# Side-chain requirements for a minibinder against a TetR family regulator

A protein surface that mixes nonpolar and charged groups sets a binder two tasks at once: covering the hydrocarbon without stranding the charges away from water. The site considered here, on a TetR family transcriptional regulator, is of this kind, with aromatic and aliphatic side chains lying among glutamates and arginines. Every structure described below, and every gain, loss or neutral effect, is a computational estimate rather than a measurement.

Target sequence: MPSDSSSATPRERLLDAAGELFYLEGVHVGVDAVCKAAGVSKKSMYQLFRSKDALIAGSLTSVGVEFLAALMPGTGRDGRSPRERILHIFERQDQMSELQAFRGCPFVNTATELKQPGHPGSVVARAFKQQMTDFFHTEAIAAGIADPAMLAAQLTMVFDGASARAVVRGQPLGGVGIAMASAILSTSGLTEASAQQNRERRRRLRNQRHGMFR

Starting 73-residue minibinder: MSDDDFESLSDEDLYKMIRKLFRKVKKKRPHGPNDPKNWIYFRLFLFLAAHGIDNLSRESLKAVLRLLFRFLA

This is the structural model for those sequences.
Amino acid sequence: MPSDSSSATPRERLLDAAGELFYLEGVHVGVDAVCKAAGVSKKSMYQLFRSKDALIAGSLTSVGVEFLAALMPGTGRDGRSPRERILHIFERQDQMSELQAFRGCPFVNTATELKQPGHPGSVVARAFKQQMTDFFHTEAIAAGIADPAMLAAQLTMVFDGASARAVVRGQPLGGVGIAMASAILSTSGLTEASAQQNRERRRRLRNQRHGMFR
Amino acid sequence: MSDDDFESLSDEDLYKMIRKLFRKVKKKRPHGPNDPKNWIYFRLFLFLAAHGIDNLSRESLKAVLRLLFRFLA
């Protein structure tokens, strides 16, 4: 019988090992260590990825899909207000900060470790951070905010700063990221009261439709 | 449970197995910064937070099961 480790391809094993080691230890981790952890030869690694730079970019893409999916609300509208959907990201961040393996934002980490904006890993990191900013921008537009680009930039900065704070302090966030995002939303006009008013208006519309057809 | 057993199971049976094993994982949550299971637990959190198990591809379901068995070993 083949071993259970043989069910994953060498490419998959390399991406998994690199994703773990680069996130937990940093992109300085050598190709030898990644290959050893993956059970893959260096020759095979260079046939699959051609360079350490490509391995960094590929592994960040794989981790980034998982990381961002874990933060974002589900696809499609789920009945929540823009405020609630924005705060969902900060609630997930708060939960992640409680986990012992949390090392902050993989995109910020990778870009700051590399220090080279043109590096393939930095290009990937920038693209994923832009997806988060685009989500905030979309919700800000849906809420009718006057300067949705500024709000989206501010929320992204709060997320990045909160991630770094948890790493620097070696402690969970304890709700501080949620509290800061809430304050920014309130200042921008996305108050808790306006979210409640929108939910109550939606309930009223549903009840009016029911009463009309009874 | 071998890879051959996974190949013979329906997606619904894989979901049922994952749910059962997650109950065990919650009871054995890692403690301390040096627990070797911390990364596996983090990956499992990311999978559950993203979709629950309902929207995972068959390959992702098998990957989650491999992580769960590694965690519980």
């Amino acid at each position: 019988m083949p071993s259970d480790s043989s069910s994953a391809t060498p490419r998959e094993r390399l991406l998994d090992a690199a994703g773990e080691l680069f996130y937990l230890e940093g992109v300085h981790v050598g190709v030898d260590a990644v290959c050893k952890a993956a059970g893959v030869s260096k020759k095979s690694m260079y046939q699959l990825f051609r360079s350490k730079d490509a391995l960094i970019a590929g592994s960040l893409t794989s981790v980034g899909v998982e990381f961002l999916a874990a933060l974002m609300p589900g696809t499609g509208r789920d009945g929540r207000s823009p405020r609630e959907r924005i705060l969902h990201i900060f609630e997930r961040q708060d939960q992640m900060s409680e986990l012992q393996a949390f090392r902050g934002c993989p995109f910020v980490n990778t870009a700051t470790e590399l220090k080279q904006p043109g590096h393939p890993g930095s290009v990937v990191a920038r693209a994923f951070k832009q997806q988060m900013t685009d989500f905030f921008h979309t919700e800000a537009i849906a809420a009718g905010i006057a300067d949705p680009a500024m709000l989206a930039a501010q929320l992204t900065m709060v997320f990045d700063g909160a991630s770094a704070r948890a790493v620097v302090r070696g402690q969970p966030l304890g709700g501080v990221g949620i509290a800061m995002a809430s304050a920014i939303l309130s200042t921008s006009g996305l108050t808790e009261a306006s979210a409640q008013q929108n939910r109550e208006r939606r309930r009223r519309l549903r009840n009016q439709r029911h009463g009309m057809f009874r | 449970m071998s890879d051959d057993d996974f190949e013979s199971l329906s997606d619904e049976d894989l979901y049922k197995m994952i749910r059962k094993l997650f109950r065990k994982v919650k009871k054995k949550r890692p403690h301390g910064p040096n627990d070797p299971k911390n990364w596996i637990y983090f990956r499992l959190f990311l999978f559950l937070a993203a979709h629950g198990i309902d929207n995972l591809s068959r390959e992702s379901l098998k990957a989650v099961l491999r992580l769960l068995f590694r965690f519980l070993a």

The binder initially meets the target through helix 3. Its W39 lies against target G19, E20, Y23 and L24, while F42, F45 and L46 cover a largely nonpolar patch that includes target F67, M96 and L99. Each mutant is made from, and compared with, the best design so far, called the baseline.

## Helix 3 and its flanking segments

The first mutant is P33E/F42P. Binder P33, in a loop, only grazes target Q100, whereas F42 rests against target Y23, F67, L99, A101 and F102. With these substitutions, predicted binding suffers severely, and no reliable complex emerges. Proline at 42 both removes a broad aromatic surface and deprives the helix of a backbone hydrogen bond. That is the likelier cause, although P33E is not tested alone.

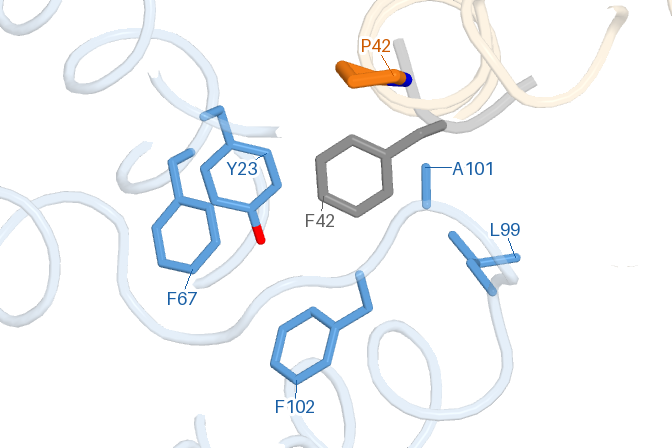
F42P overlaid on the earlier pose beside target Y23, F67, L99, A101 and F102, with the old side chain gray, the new one orange and target residues blue. Dashes in these pictures mark polar contacts in a single prediction; only those that persist from model to model count as bonds in the text.

P30A replaces a helix 2 proline that has no lasting contact with the target. This mutant is predicted to perform better than the baseline and takes its place. A30 makes no lasting contact either, but the binder settles differently: F22 meets target F213, K26 forms a salt bridge with target E98, and the I53 backbone hydrogen-bonds to that of F213. The effect appears indirect, perhaps because alanine lets the end of helix 2 adopt a more suitable shape.

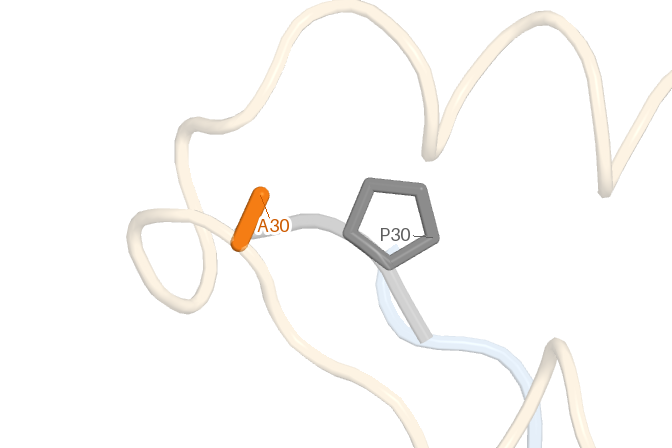
P30A, with the old binder overlaid on the new pose and no target residue near enough to be drawn.

G52E alters the loop after helix 3, where glycine brushes target F213 and R214. For this mutant, the computed strength of binding shrinks. The glutamate finds no stable partner, the binder moves, and both the K26 salt bridge and the I53 backbone hydrogen bond disappear. The loop may depend on glycine's small size or conformational freedom.

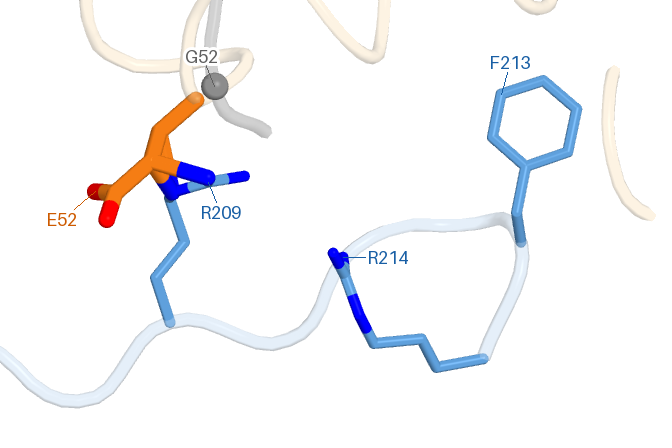
G52E with target R209, F213 and R214.

In F22Y/F47P, the original phenylalanines touch target F213 and M1, respectively. The pair probably leaves the binder holding the target less tightly. Neither new residue keeps a stable contact. In the altered pose W39 gains a hydrogen bond to target E20, but K26 loses target E98, F45 loses F213 and L46 loses M96. A proline within helix 3 is a plausible cause, though the added hydroxyl at 22 may contribute.

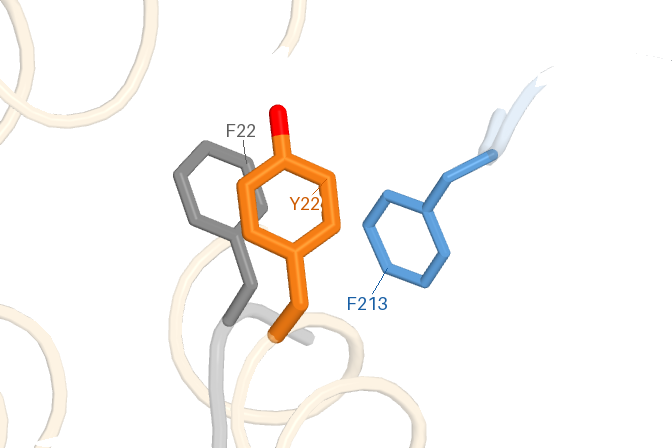
F22Y and target F213, with the old binder overlaid on the new pose.

L48K/A50F changes a leucine lying against target F213 and an alanine lying against target A69. Adding these substitutions should make binding weaker. K48 now hydrogen-bonds to the backbone of target A69 and M72 and touches A70, while F50 has no settled partner. The repositioned binder gains contacts with target M96 and R92, but F22 and F45 part from target F213, and K26 from target E98. Uncovering the F213 ring may cost more than the new contacts repay.

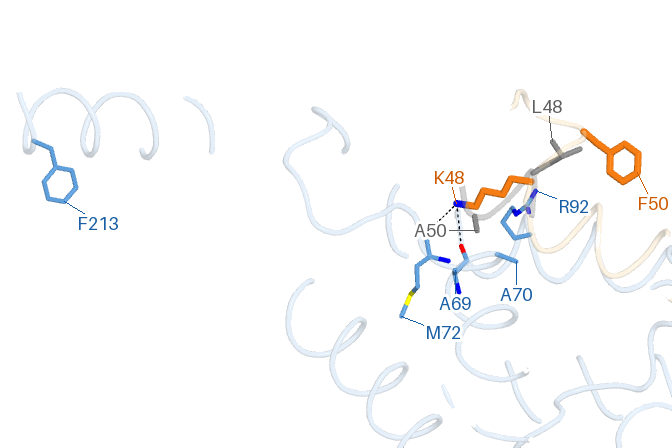
L48K/A50F with target A69, A70, M72, R92 and F213.

## The edges and center of the contact surface

N38K substitutes a helix 3 asparagine that rests against target Q100. Here predicted binding improves, and the mutant becomes the baseline, carrying P30A with it. The lysine reaches target A101 as well as Q100. Elsewhere, binder R19 and K26 meet target G211 and M212, and the P33 backbone hydrogen-bonds to target Q100. This wider contact seems to outweigh the repulsion expected from nearby target R103.

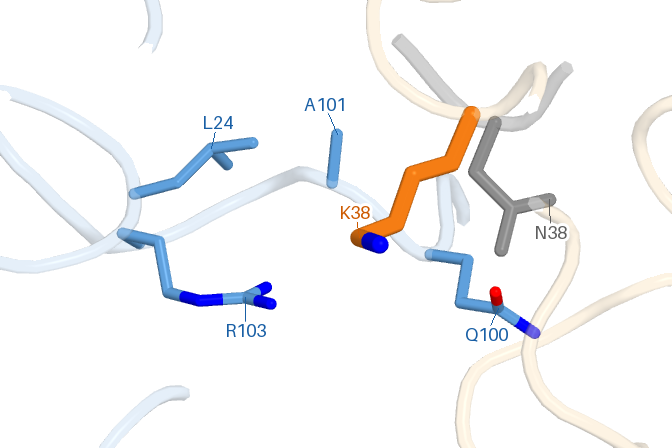
N38K with target L24, Q100, A101 and R103.

R43Y/F47Y replaces an arginine that forms salt bridges with target D16 and E66, and a phenylalanine that contacts target M1 and P2. In the prediction, this mutant performs far worse than the baseline, and its placement on the target is uncertain. Tyrosine cannot supply a countercharge to the two acidic residues, which offers an explanation, but this mutant alone does not separate the substitutions.

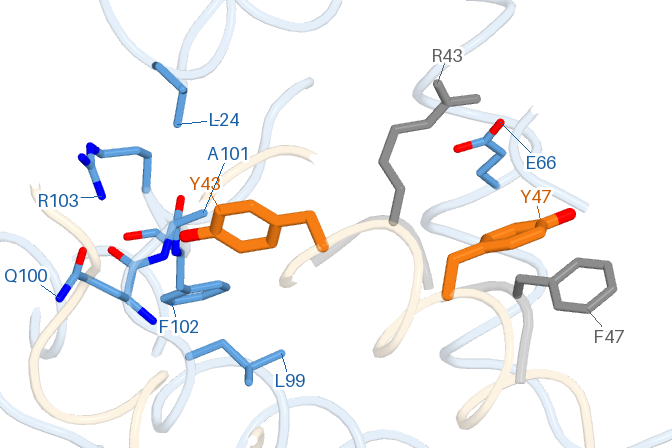
R43Y/F47Y overlaid on the earlier pose, with target L24, E66, L99, Q100, A101, F102 and R103.

N34S shortens a loop residue that lightly touches target Q100. For this mutant, the modelled strength of binding falls sharply. Serine makes no persistent contact, and binder R19, F22 and K26 lose their hold on target G211, F213 and M212, respectively. The slight original contact does not explain so large an effect; asparagine may help shape the loop that positions helix 2.

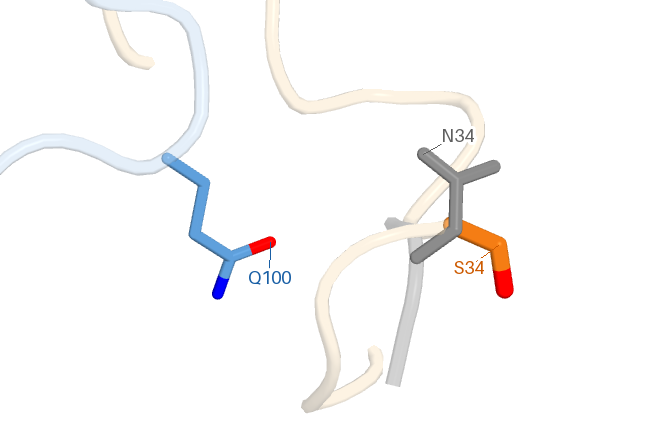
N34S with target Q100.

L46A/D54Y changes a leucine seated among target E66, A70 and M96, and a loop aspartate that forms a salt bridge with target R209. The mutant probably binds much less tightly, and no dependable binding mode is found. Alanine would leave a gap in the nonpolar contact and tyrosine would abolish the ion pair, so either could be responsible.

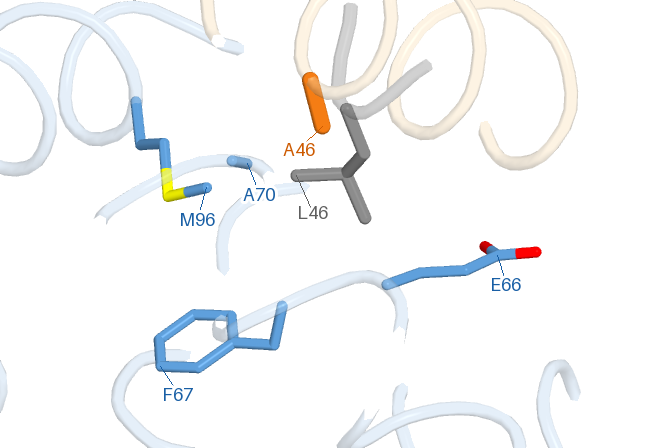
L46A with target E66, F67, A70 and M96.

L46E changes the same leucine on its own. Adding it should make binding far weaker, and the complex again cannot be modelled with confidence. A carboxylate here would be partly buried beside target M96 and close to the like charge of E66. Both mutants at position 46 are consistent with a need for nonpolar bulk.

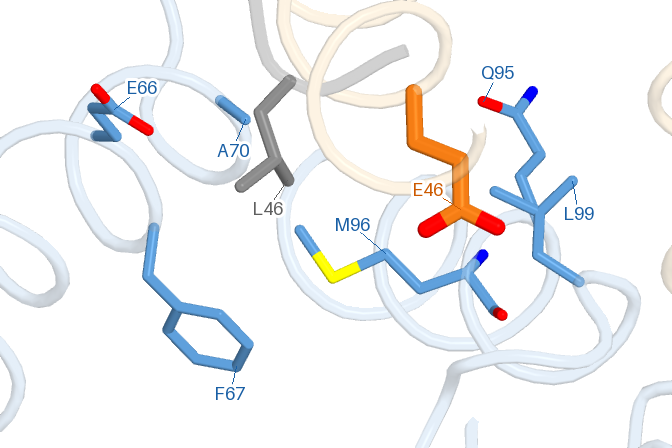
L46E overlaid on the earlier pose, with target E66, F67, A70, Q95, M96 and L99.

## The far end of helix 3 and the target's termini

In L44T/A49P, the original leucine touches target P2, while the alanine fits against target A70 and R92 and hydrogen-bonds to R92 through its backbone. With this pair, computed binding suffers greatly, leaving no well-defined complex. Threonine and especially proline suit a helix less well than the residues they replace, so distortion of helix 3 is a reasonable inference.

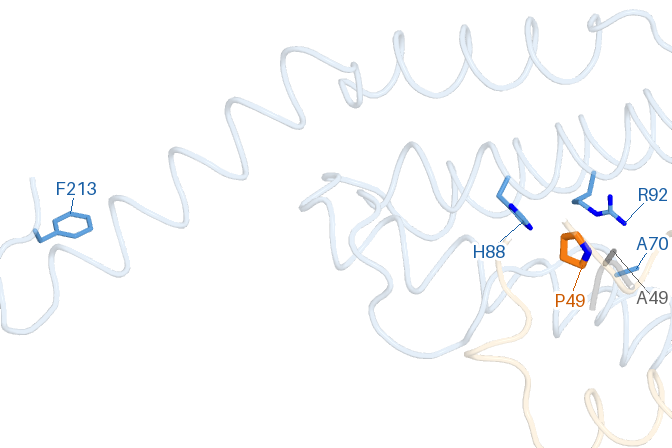
A49P with target A70, H88, R92 and F213.

A49E replaces only that alanine beside target A70 and R92. This mutant is predicted to perform far worse than the baseline, with no trustworthy placement. Although glutamate might in principle pair with R92, the helix approaches the target closely here, and there may be room for little more than a methyl group.

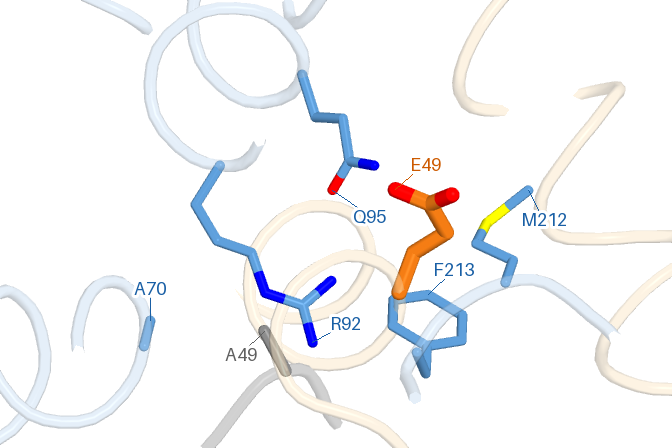
A49E overlaid on the earlier pose, with target A70, R92, Q95, M212 and F213.

G52F returns to the loop glycine, which in this baseline just reaches target F213. The computed strength of binding drops steeply, and the position of the binder becomes uncertain. Since a charged and an aromatic replacement both fare badly, the constraint is more likely one of space or backbone geometry than of polarity.

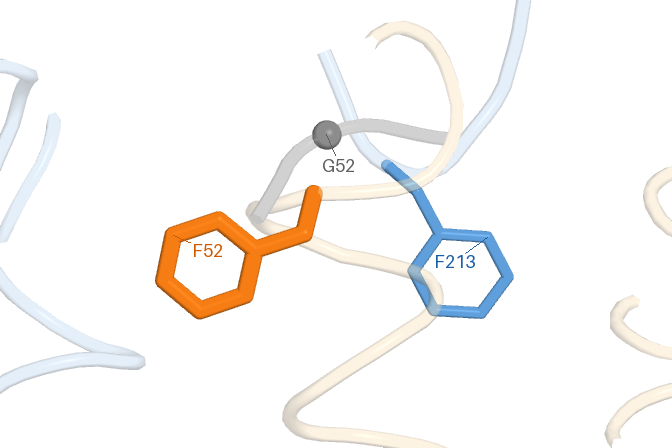
G52F overlaid on the earlier pose, with target F213.

R19V/L67V involves helices 2 and 4. Binder R19 lies along target G211 and M212 and hydrogen-bonds to the backbone of H210 and M212, while binder L67 has no regular target contact. Together the substitutions probably leave binding far looser, and no convincing complex is obtained. Valine has neither the reach nor the hydrogen-bond donors of arginine, although L67V could also disturb the binder's own fold.

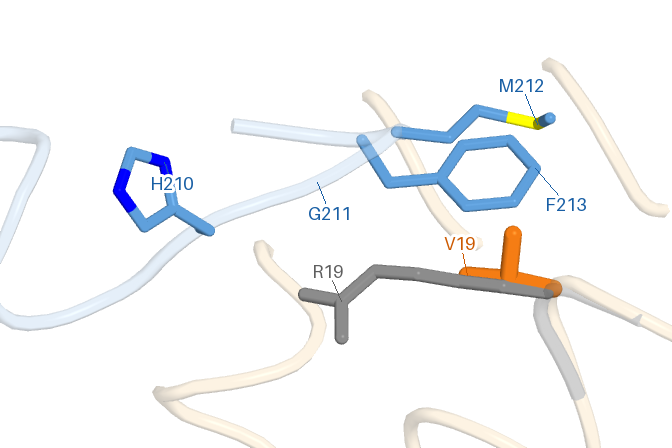
R19V overlaid on the earlier pose, with target H210, G211, M212 and F213.

## The polar rim and the target's N-terminus

R43K/F47Y revisits the arginine paired with target D16 and E66 and the phenylalanine against target M1 and P2. Adding this pair should make binding tighter, and both substitutions enter the baseline. K43 retains the salt bridge to E66, though not to D16, and Y47 still covers M1 and P2. These contacts do not explain the gain. However, the mutant differs from R43Y/F47Y only at position 43, which implicates tyrosine there in the earlier loss and suggests that the positive charge matters.

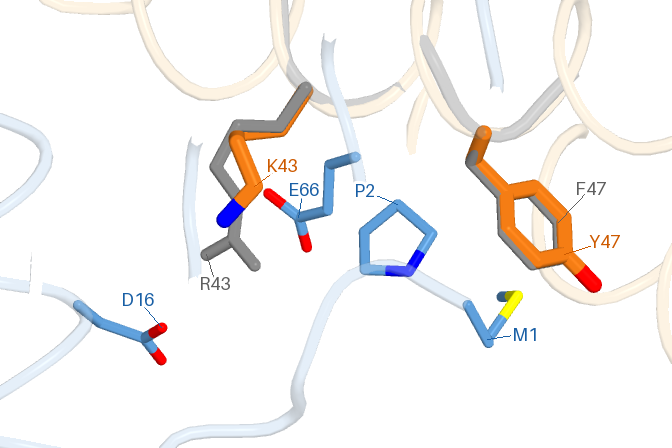
R43K/F47Y with target M1, P2, D16 and E66.

R29M/P36H replaces a helix 2 arginine lying against target L99 and Q100, and a proline at the start of helix 3 with no lasting target contact. Predicted binding improves, and both substitutions are carried forward. H36 rests against target E20 and hydrogen-bonds to it, while M29 only skims target Q100. Binder K26 loses some contact with target E98, and the backbone hydrogen bonds from P33 and D35 to target Q100 disappear. The new histidine interaction may account for the gain, but it is not tested separately.

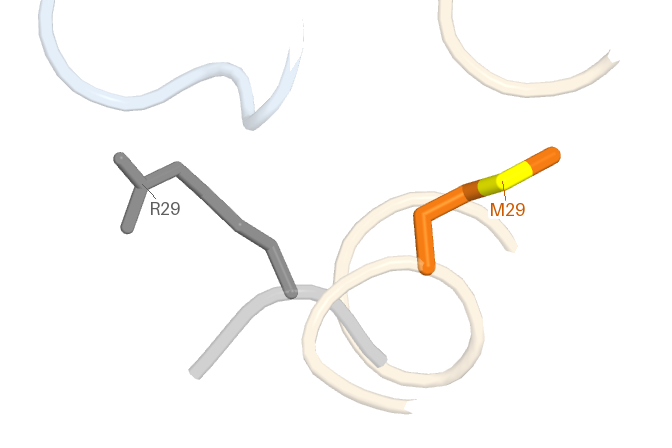
R29M, with the old binder overlaid on the new pose and no target residue within drawing range.

A63Q enlarges a helix 4 alanine that makes glancing contact with target M1. This mutant is predicted to perform on par with the baseline and is not retained. Glutamine touches M1 just as lightly, suggesting a peripheral position with room to spare.

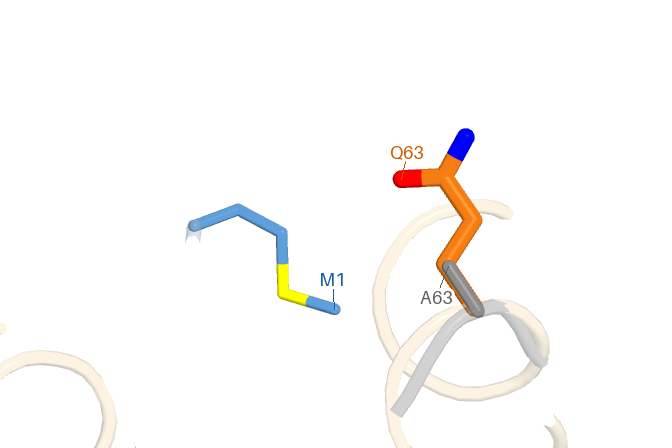
A63Q with target M1.

## What the target asks of a binder

The best design overall carries R29M/P30A/P36H/N38K/R43K/F47Y. It is predicted to bind far better than the starting design, through a confidently modelled interface.

Final sequence: MSDDDFESLSDEDLYKMIRKLFRKVKKKMAHGPNDHKKWIYFKLFLYLAAHGIDNLSRESLKAVLRLLFRFLA

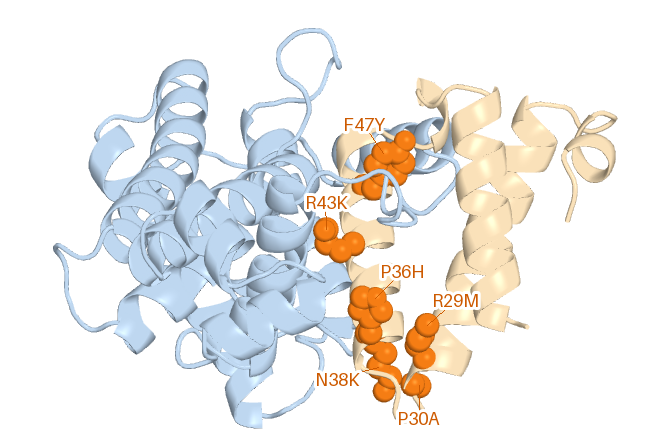
The final complex, with the target pale blue, the binder pale orange and side chains that differ from the start shown as orange spheres.

The predictions favor an unbroken helix 3 with a nonpolar face. Binder F42, F45 and L46 cover the patch around target F67, M96 and L99, and W39, which is never varied, lies against target Y23 and L24. Position 49 appears to need a small side chain beside target A70 and R92. Binder F22, F45, L48 and I53 gather around target F213, while L44 and the aromatic ring at 47 meet the target's N-terminus.

Around this center, the models favor complementary polar groups: a positive charge at binder position 43 for target E66, K26 for target E98, H36 for target E20, R19 for the backbone of target M212, and D54 for a C-terminal target arginine, R214 in the final design. Lysine at 38 is preferred to asparagine beside target Q100. Residues with little or no direct contact also count, since alanine at 30, asparagine at 34 and glycine at 52 each fare better than the alternatives tried.

The predictions argue against glutamate at 46 or 49, tyrosine at 43, and larger side chains at 52. Prolines introduced into helix 3 also appear best avoided, although each is tested only alongside another substitution.